The target was nitrilotriacetate monooxygenase from Hyphomicrobiales: MRDPEVHEDPSSAGIADTFKSAMRLFASGVTVITAGEGSGRRGVTASAVCSVTMDPPTLLVCVNRAGESYEAIREAGSFCVNLLGGEDEEAALCFAGQTGRRGVEQFTPFSWATLKTGAPVLEGALANLDCEISDRIDKGTHAVFFGTVRKVRVREGVPALVHFNRSFTSV

The starting binder was a nanobody, numbered here sequentially along its chain: EVQLVESGGGLVQAGGSLRLSCVASGITISGRVLAWYRQPPGNERDWVATIGNKGTYYADSVKGRFTVSRDNAKNTLYLQMNSLEPEDTATYYCWDFGYEIWGQGTLVTVSS

The predicted pose of the binder on its target:
Amino acid sequence: MRDPEVHEDPSSAGIADTFKSAMRLFASGVTVITAGEGSGRRGVTASAVCSVTMDPPTLLVCVNRAGESYEAIREAGSFCVNLLGGEDEEAALCFAGQTGRRGVEQFTPFSWATLKTGAPVLEGALANLDCEISDRIDKGTHAVFFGTVRKVRVREGVPALVHFNRSFTSV
Amino acid sequence: EVQLVESGGGLVQAGGSLRLSCVASGITISGRVLAWYRQPPGNERDWVATIGNKGTYYADSVKGRFTVSRDNAKNTLYLQMNSLEPEDTATYYCWDFGYEIWGQGTLVTVSS
Repeated sequence: MRDPEVHEDPSSAGIADTFKSAMRLFASGVTVITAGEGSGRRGVTASAVCSVTMDPPTLLVCVNRAGESYEAIREAGSFCVNLLGGEDEEAALCFAGQTGRRGVEQFTPFSWATLKTGAPVLEGALANLDCEISDRIDKGTHAVFFGTVRKVRVREGVPALVHFNRSFTSV
Repeated sequence: EVQLVESGGGLVQAGGSLRLSCVASGITISGRVLAWYRQPPGNERDWVATIGNKGTYYADSVKGRFTVSRDNAKNTLYLQMNSLEPEDTATYYCWDFGYEIWGQGTLVTVSS
């Protein structure tokens, strides 16, 4: 018998919190996922980005379905993954809702271009991966978007912004 | 365990000033993203200010009047509130972005 102070099914109320704690120990690059055009542009800070295959080059992103970014991505049929460099903390905070700006106003402090799909491309980012959506799977609160990579930019000599154990650092 | 404890609230006349404190325990606040929110009576919680590694950010309604800062030696986040108005009446909460935890709040009442 384990600790006698545990009176409830250990898989019930605590598993979601424990899962969240463990996922924060996955050191990860920080991205801003951007989509849409003009006043309909939206973006969201995300770390749930994964390479899928090279043939064709494909990645996935996980996006909360309740946010405006989900609709912007779905309606545009495309998105850009903007991998943040060490100097991009403001962008990480802004698109995480931590600077008070909302919607299209989140874009104002930064410089944007386009590449292939029309999705907003963050100037000065460590890398930009411009994608067309090839598939989507809904899972509970989130959608997994699969993106065929149509254009890539990479900057050399820029440290990466990393999220580990609830903090930002540069590597 | 990680805890955030707010203090410094109270009753103040319009035009006055208060400084709120948020003492952290179980974590070191240096380098962390921390924020102040407030909940006016009968309303939703509103963002007030954020402090990150590289900058501070303010809601338009408080810009120029409120200043967020931290003292790493005391492991404490501050909110300096100047030129207070009755609309600033609320319970003020500190928030840690990474842990996604709130303090218990401190009540600020601004009388006209």

Every statement about binding rests on the evaluation of predicted structures, so neither structures nor outcomes were measured.

The first design made the change E100Y in the binder's CDR3, and predicted affinity decreased sharply. Glu100 had only grazed the target's Lys20, yet with tyrosine the nanobody could not be placed reliably. Losing a negative charge near a lysine may have mattered, but so faint a contact hardly explained the drop. The starting sequence remained the reference.

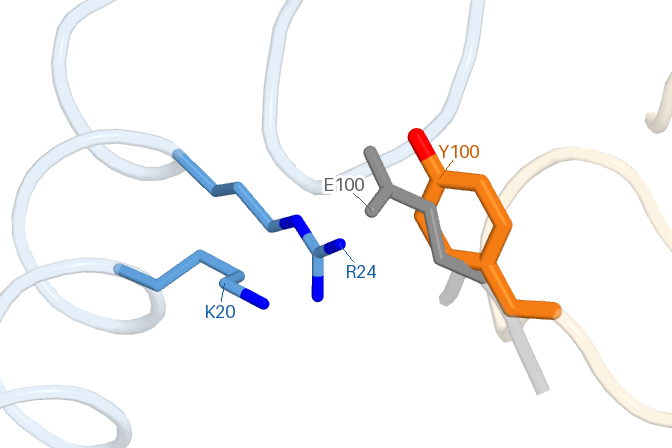
E100Y near the target's Lys20 and Arg24, with the old side chain gray, the new one orange and target residues blue. Only one of the repeated predictions is pictured each time, with dashes for its possible hydrogen bonds; the text counts only contacts that most of the models share.

Pairing V33L in CDR1 with G98Q in CDR3 made the modelled interaction much weaker. Val33 had rested against the target's hydrophobic Leu93 and Phe168, while the backbone of Gly98 hydrogen-bonded to target Arg166. No dependable complex emerged, and either larger side chain might have crowded the interface.

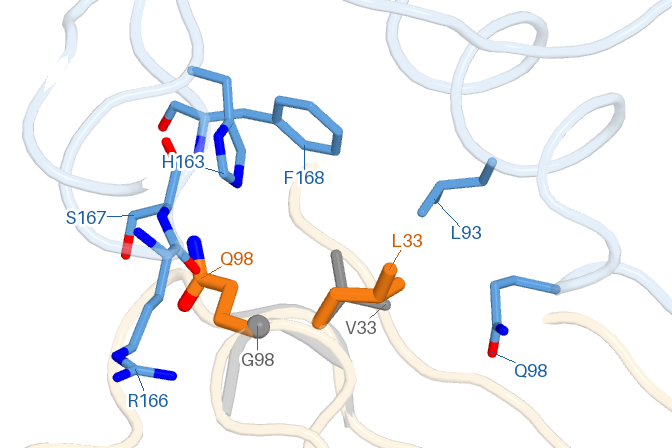
G98Q and V33L, overlaid on the reference pose near target Leu93, Arg166 and Phe168.

With G52R and Y57K in CDR2, plus G98R, predicted affinity fell steeply. Gly52 had sat just within reach of target Glu89, Tyr57 had covered target Glu90, Leu93 and Thr99, and Gly98 had bonded to target Arg166. Positive side chains might seem suited to those glutamates, but the binding position became uncertain. Added bulk, or repulsion from Arg166, could have been responsible.

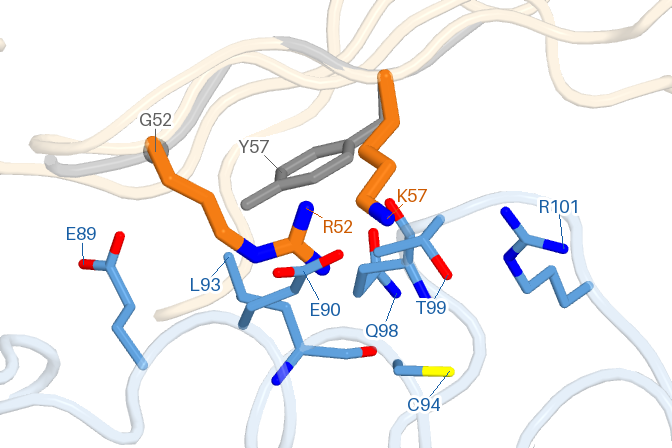
Y57K and G52R, overlaid on the reference pose near target Glu89, Glu90 and Leu93.

The CDR1 changes I29L and S30E were predicted to be neutral. Neither position kept a lasting contact with the target before or after, which probably explained why even a new charge was tolerated. They were not carried forward.

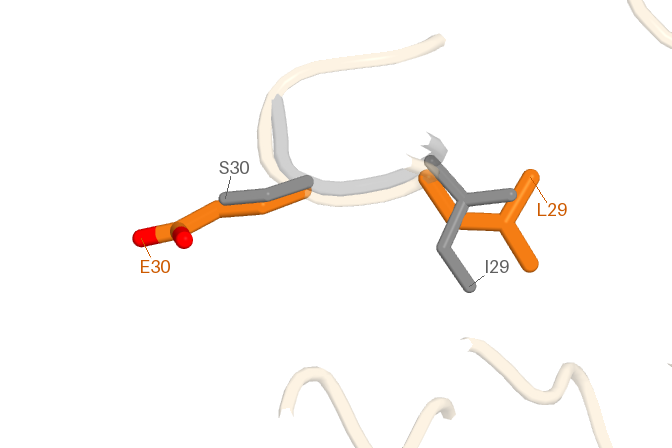
I29L and S30E, with no target residue close enough to show.

Next came T50S, G98P and E100K, a combination predicted to be strongly deleterious. Thr50 in CDR2 had hydrogen-bonded to the backbone of target Gln98, and serine kept a hydroxyl. Proline, however, restricted a backbone that had bonded to target Arg166, and Lys100 reversed a charge near target Lys20. Without a trustworthy model of the complex, the cause stayed open.

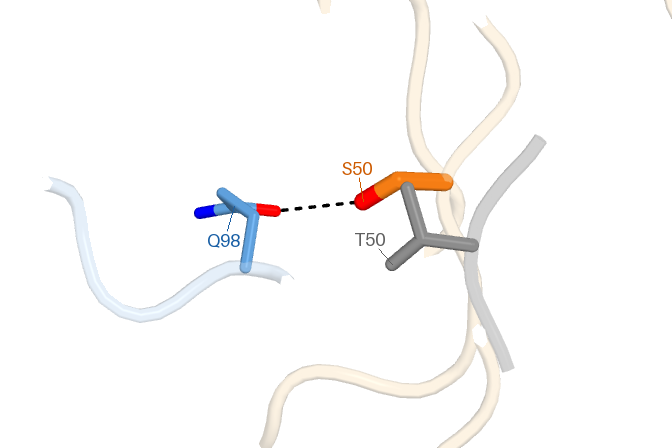
T50S beside target Gln98.

Y57Q alone left predicted affinity about the same. The tyrosine had lain across target Glu90, Leu93 and Thr99, whereas glutamine touched only Glu90 and hydrogen-bonded to it. Some packing by the binder's Trp47, Lys54 and Phe97 also disappeared. The new bond may have offset these losses, and the reference kept its tyrosine.

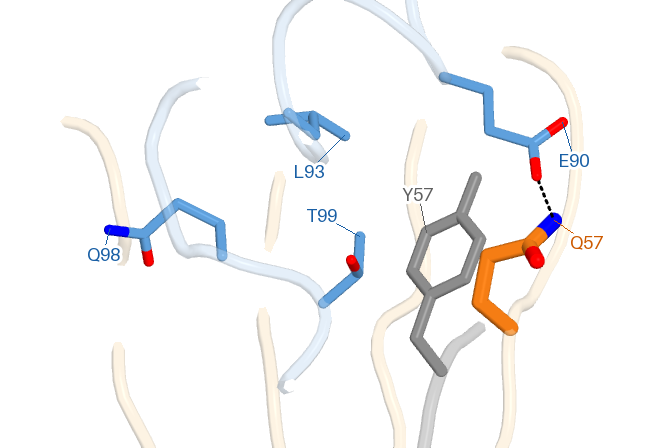
Y57Q with target Glu90, Leu93, Gln98 and Thr99.

I27P, in CDR1, made the modelled interaction stronger. The contacts did not explain why: neither residue engaged the target steadily, and the binder lost both Arg32's hydrogen bond to target Ser167 and Trp47's packing against target Gln98. Proline limits backbone motion, so it may have steadied a useful loop shape. This design became the reference.

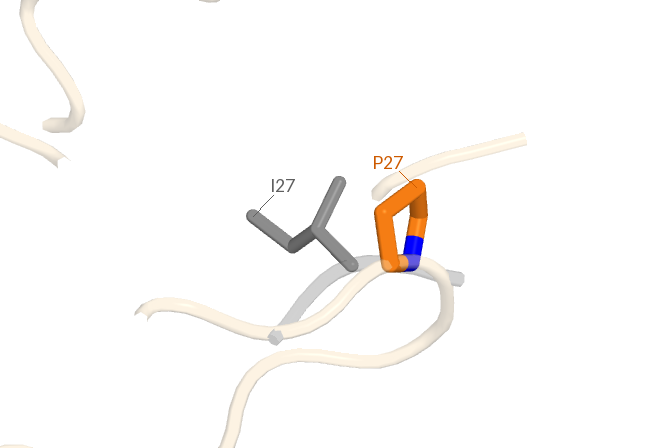
I27P, with no target residue within drawing range.

On that background, G52S, G55A and F97L decreased predicted affinity. Ser52 gained a hydrogen bond to target Glu89, but the backbones of the binder's Asn53 and Lys54 lost theirs, and Ala55 made no lasting contact. Leu97 still met target Gln98 but no longer reached Ala96. New backbone bonds to target Ser167 and Arg24 apparently did not compensate, and the changes were dropped.

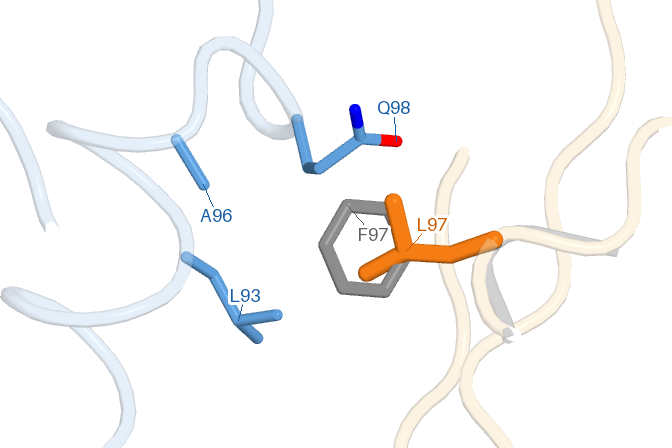
F97L with target Leu93, Ala96 and Gln98.

V33T together with K54Y was predicted to be beneficial. Thr33 kept contact with target Leu93 but let go of Phe168. Tyr54 gave up the lysine's salt bridge to target Glu87 and its bond to Gly86, while retaining the Glu89 contacts. It also lay against target Thr169 and Ser170, hydrogen-bonding to the latter's backbone.

Nearby, the binder's Gly31 and Asn53 gained hydrogen bonds to target Ser167 and Phe168, respectively, and Phe97 reached target Leu93. Fuller engagement of the strand from Ser167 to Ser170 plausibly helped, though neither change could be credited alone. Both entered the reference.

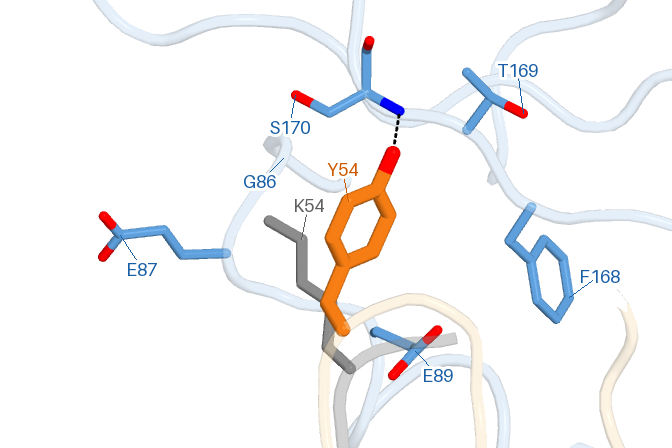
K54Y among target Glu87, Glu89, Thr169 and Ser170.

G52A added a single methyl group, and the modelled interaction got weaker. Alanine pressed against target Glu89, which glycine had only brushed. More contact was evidently no advantage here, perhaps because CDR2 needed the space or glycine's backbone freedom. Gly52 stayed.

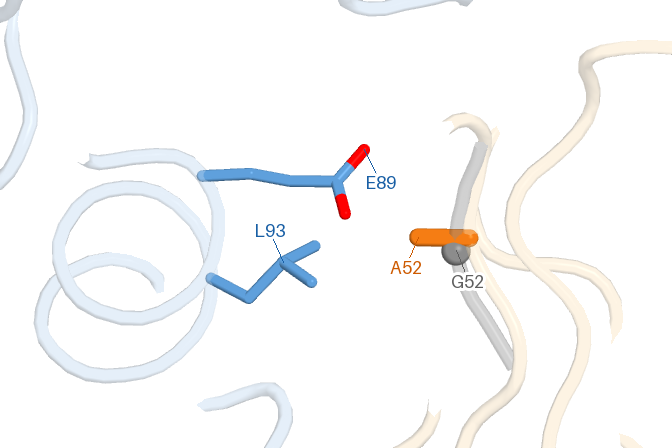
G52A beside target Glu89 and Leu93.

Y54K, F97P and G98D together increased predicted affinity. The restored lysine kept the backbone bond to target Glu89, lay along Gly86, Glu89 and Leu161, and hydrogen-bonded to Ser170. Pro97 touched only target Gln98, giving up the ring's contacts with Leu93, Ala96 and Phe168, and the binder's Trp47 lost a bond to the Gln98 backbone.

Asp98 traded glycine's backbone bond to target Arg166 for packing, while the binder's Tyr99 gained a hydrogen bond to that arginine. A stiffer CDR3 with a negative charge may have suited this basic spot, but no change was isolated. All three were carried forward.

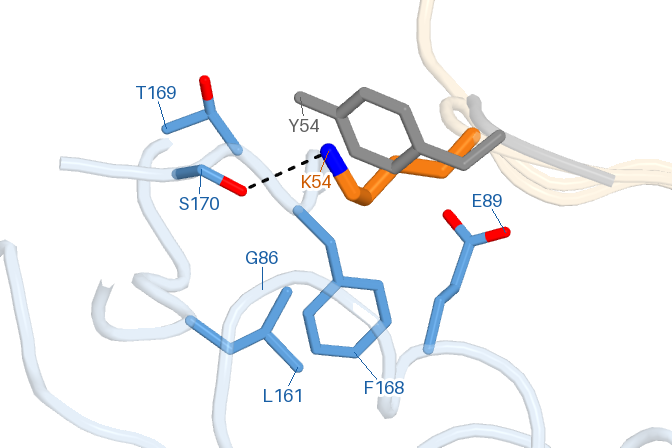
Y54K among target Gly86, Glu89, Leu161 and Ser170.

G31P, G52Y and Y57L were predicted to be highly deleterious, and no reliable arrangement was found. Proline could have disrupted Gly31's backbone bond to target Ser167, and tyrosine put a ring where even alanine had been unfavorable. Leucine also lacked the hydroxyl of Tyr57, which by then hydrogen-bonded to target Glu89.

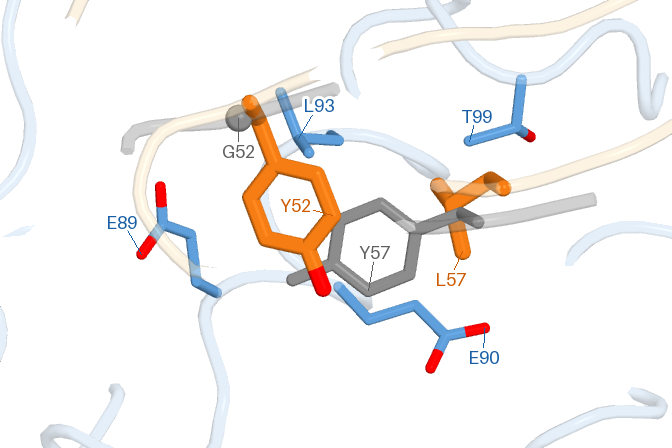
Y57L and G52Y near target Glu89, Glu90, Leu93 and Thr99.

Combining P27I, S30E and D98G greatly weakened the modelled interaction. Positions 27 and 30 still had no steady target contact, and Gly98 recovered its backbone bond to target Arg166. However, Gly31 lost its bond to target Ser167, and Arg32 no longer lay against Arg166. Since Pro27 had helped on its own, its removal probably contributed, and the reference held.

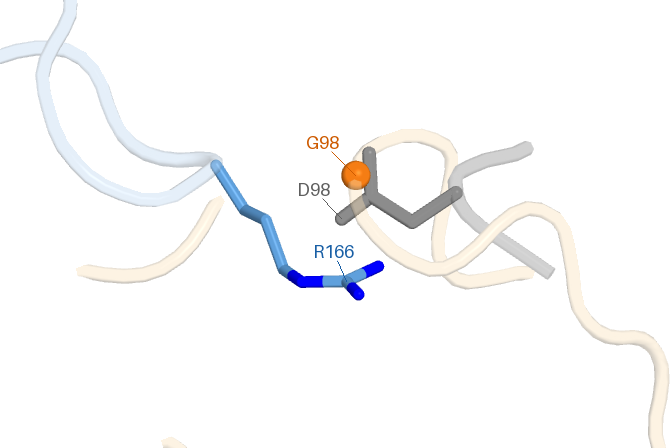
D98G beside target Arg166.

The single CDR1 change R32H decreased predicted affinity. Histidine still packed against target Arg166 and removed a close approach of like charges, while the binder's Asp98 gained a salt bridge to that arginine. Against this, Lys54 lost contact with target Gly86. These mostly favorable-looking shifts did not explain the result, and Arg32 was retained.

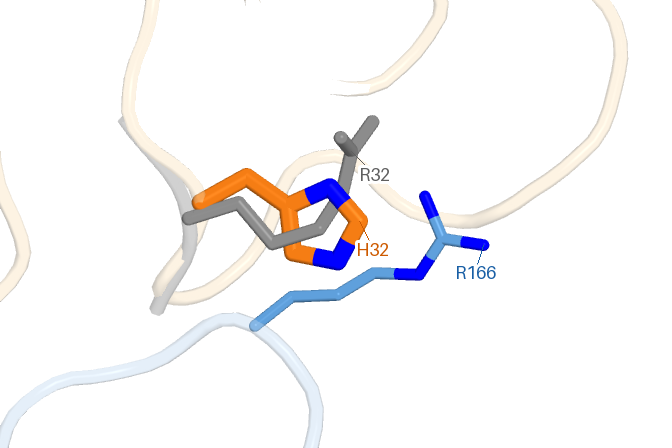
R32H beside target Arg166.

With G31V and G52L, the modelled interaction became far weaker. Branched side chains replaced one glycine that bonded to target Ser167 and another that skimmed target Glu89 and Leu93. The nanobody had no convincing placement, consistent with limited room or a need for flexibility at either site.

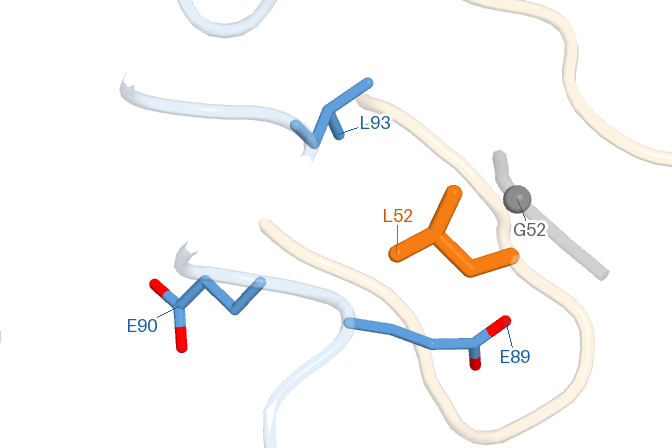
G52L near target Glu89, Glu90 and Leu93.

G31I with Y99S brought a large decrease in predicted affinity. Ile31 touched target Ser167 without the glycine's backbone bond, and Ser99 lost both the tyrosine's packing and its hydrogen bond to target Arg166. The binder's Asp98 gained salt bridges to target Arg24 and Arg166, but these apparently could not make up the difference.

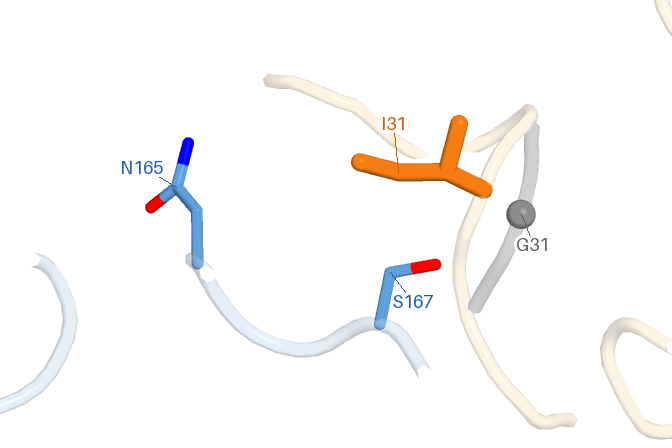
G31I with target Asn165 and Ser167.

T50Q, K54R and D98V were predicted to be severely deleterious, leaving the complex poorly defined. Glutamine lengthened the side chain that had bonded to the backbone of target Gln98, arginine enlarged the one lying by target Gly86 and Leu161, and valine removed a negative charge beside target Arg166. Any of them could have contributed.

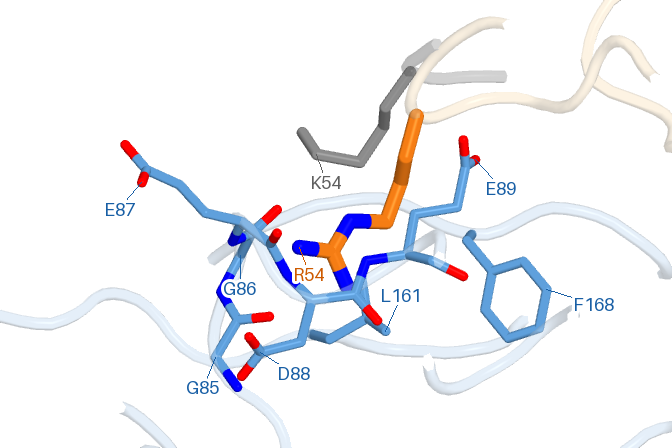
K54R, overlaid on the reference pose near target Gly86, Glu87, Glu89 and Leu161.

The best design therefore carried I27P, V33T, F97P and G98D, with a confidently modelled interface and far higher predicted affinity than the start: EVQLVESGGGLVQAGGSLRLSCVASGPTISGRTLAWYRQPPGNERDWVATIGNKGTYYADSVKGRFTVSRDNAKNTLYLQMNSLEPEDTATYYCWDPDYEIWGQGTLVTVSS

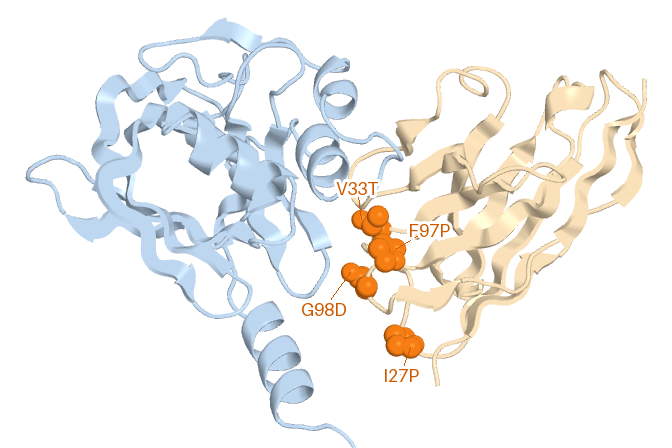
The whole final complex, with the target pale blue, the binder pale orange and side chains that differ from the start as orange spheres.

Overall, the predictions favored a CDR2 that held target Glu89 through the backbones of Asn53, Lys54 and Gly55, with glycine at 52 and a lysine or tyrosine at 54 reaching target Ser170. Tyr57 offered a hydroxyl to Glu89 and a ring to target Glu90 and Leu93, although glutamine had been tolerated earlier. A compact Thr33 also met Leu93. Thr50 bonded to the backbone of target Gln98, while framework Trp47 covered target Thr99 and Gly100, and Asp60 paired with target Arg101.

Around target Arg166, they favored Arg32, an acidic Asp98 and an aromatic, hydrogen-bonding Tyr99, with Gly31 offering its backbone to target Ser167. Proline was favored at 27, away from the target, and accommodated at 97.

The predictions argued against enlarging Gly52 or replacing Glu100 and, less certainly because those changes came in groups, against replacing Gly31 or shortening Tyr99. Extra salt bridges alone did not signal stronger predicted binding, and designs that lost backbone hydrogen bonds to target Glu89 or Ser167 fared worse.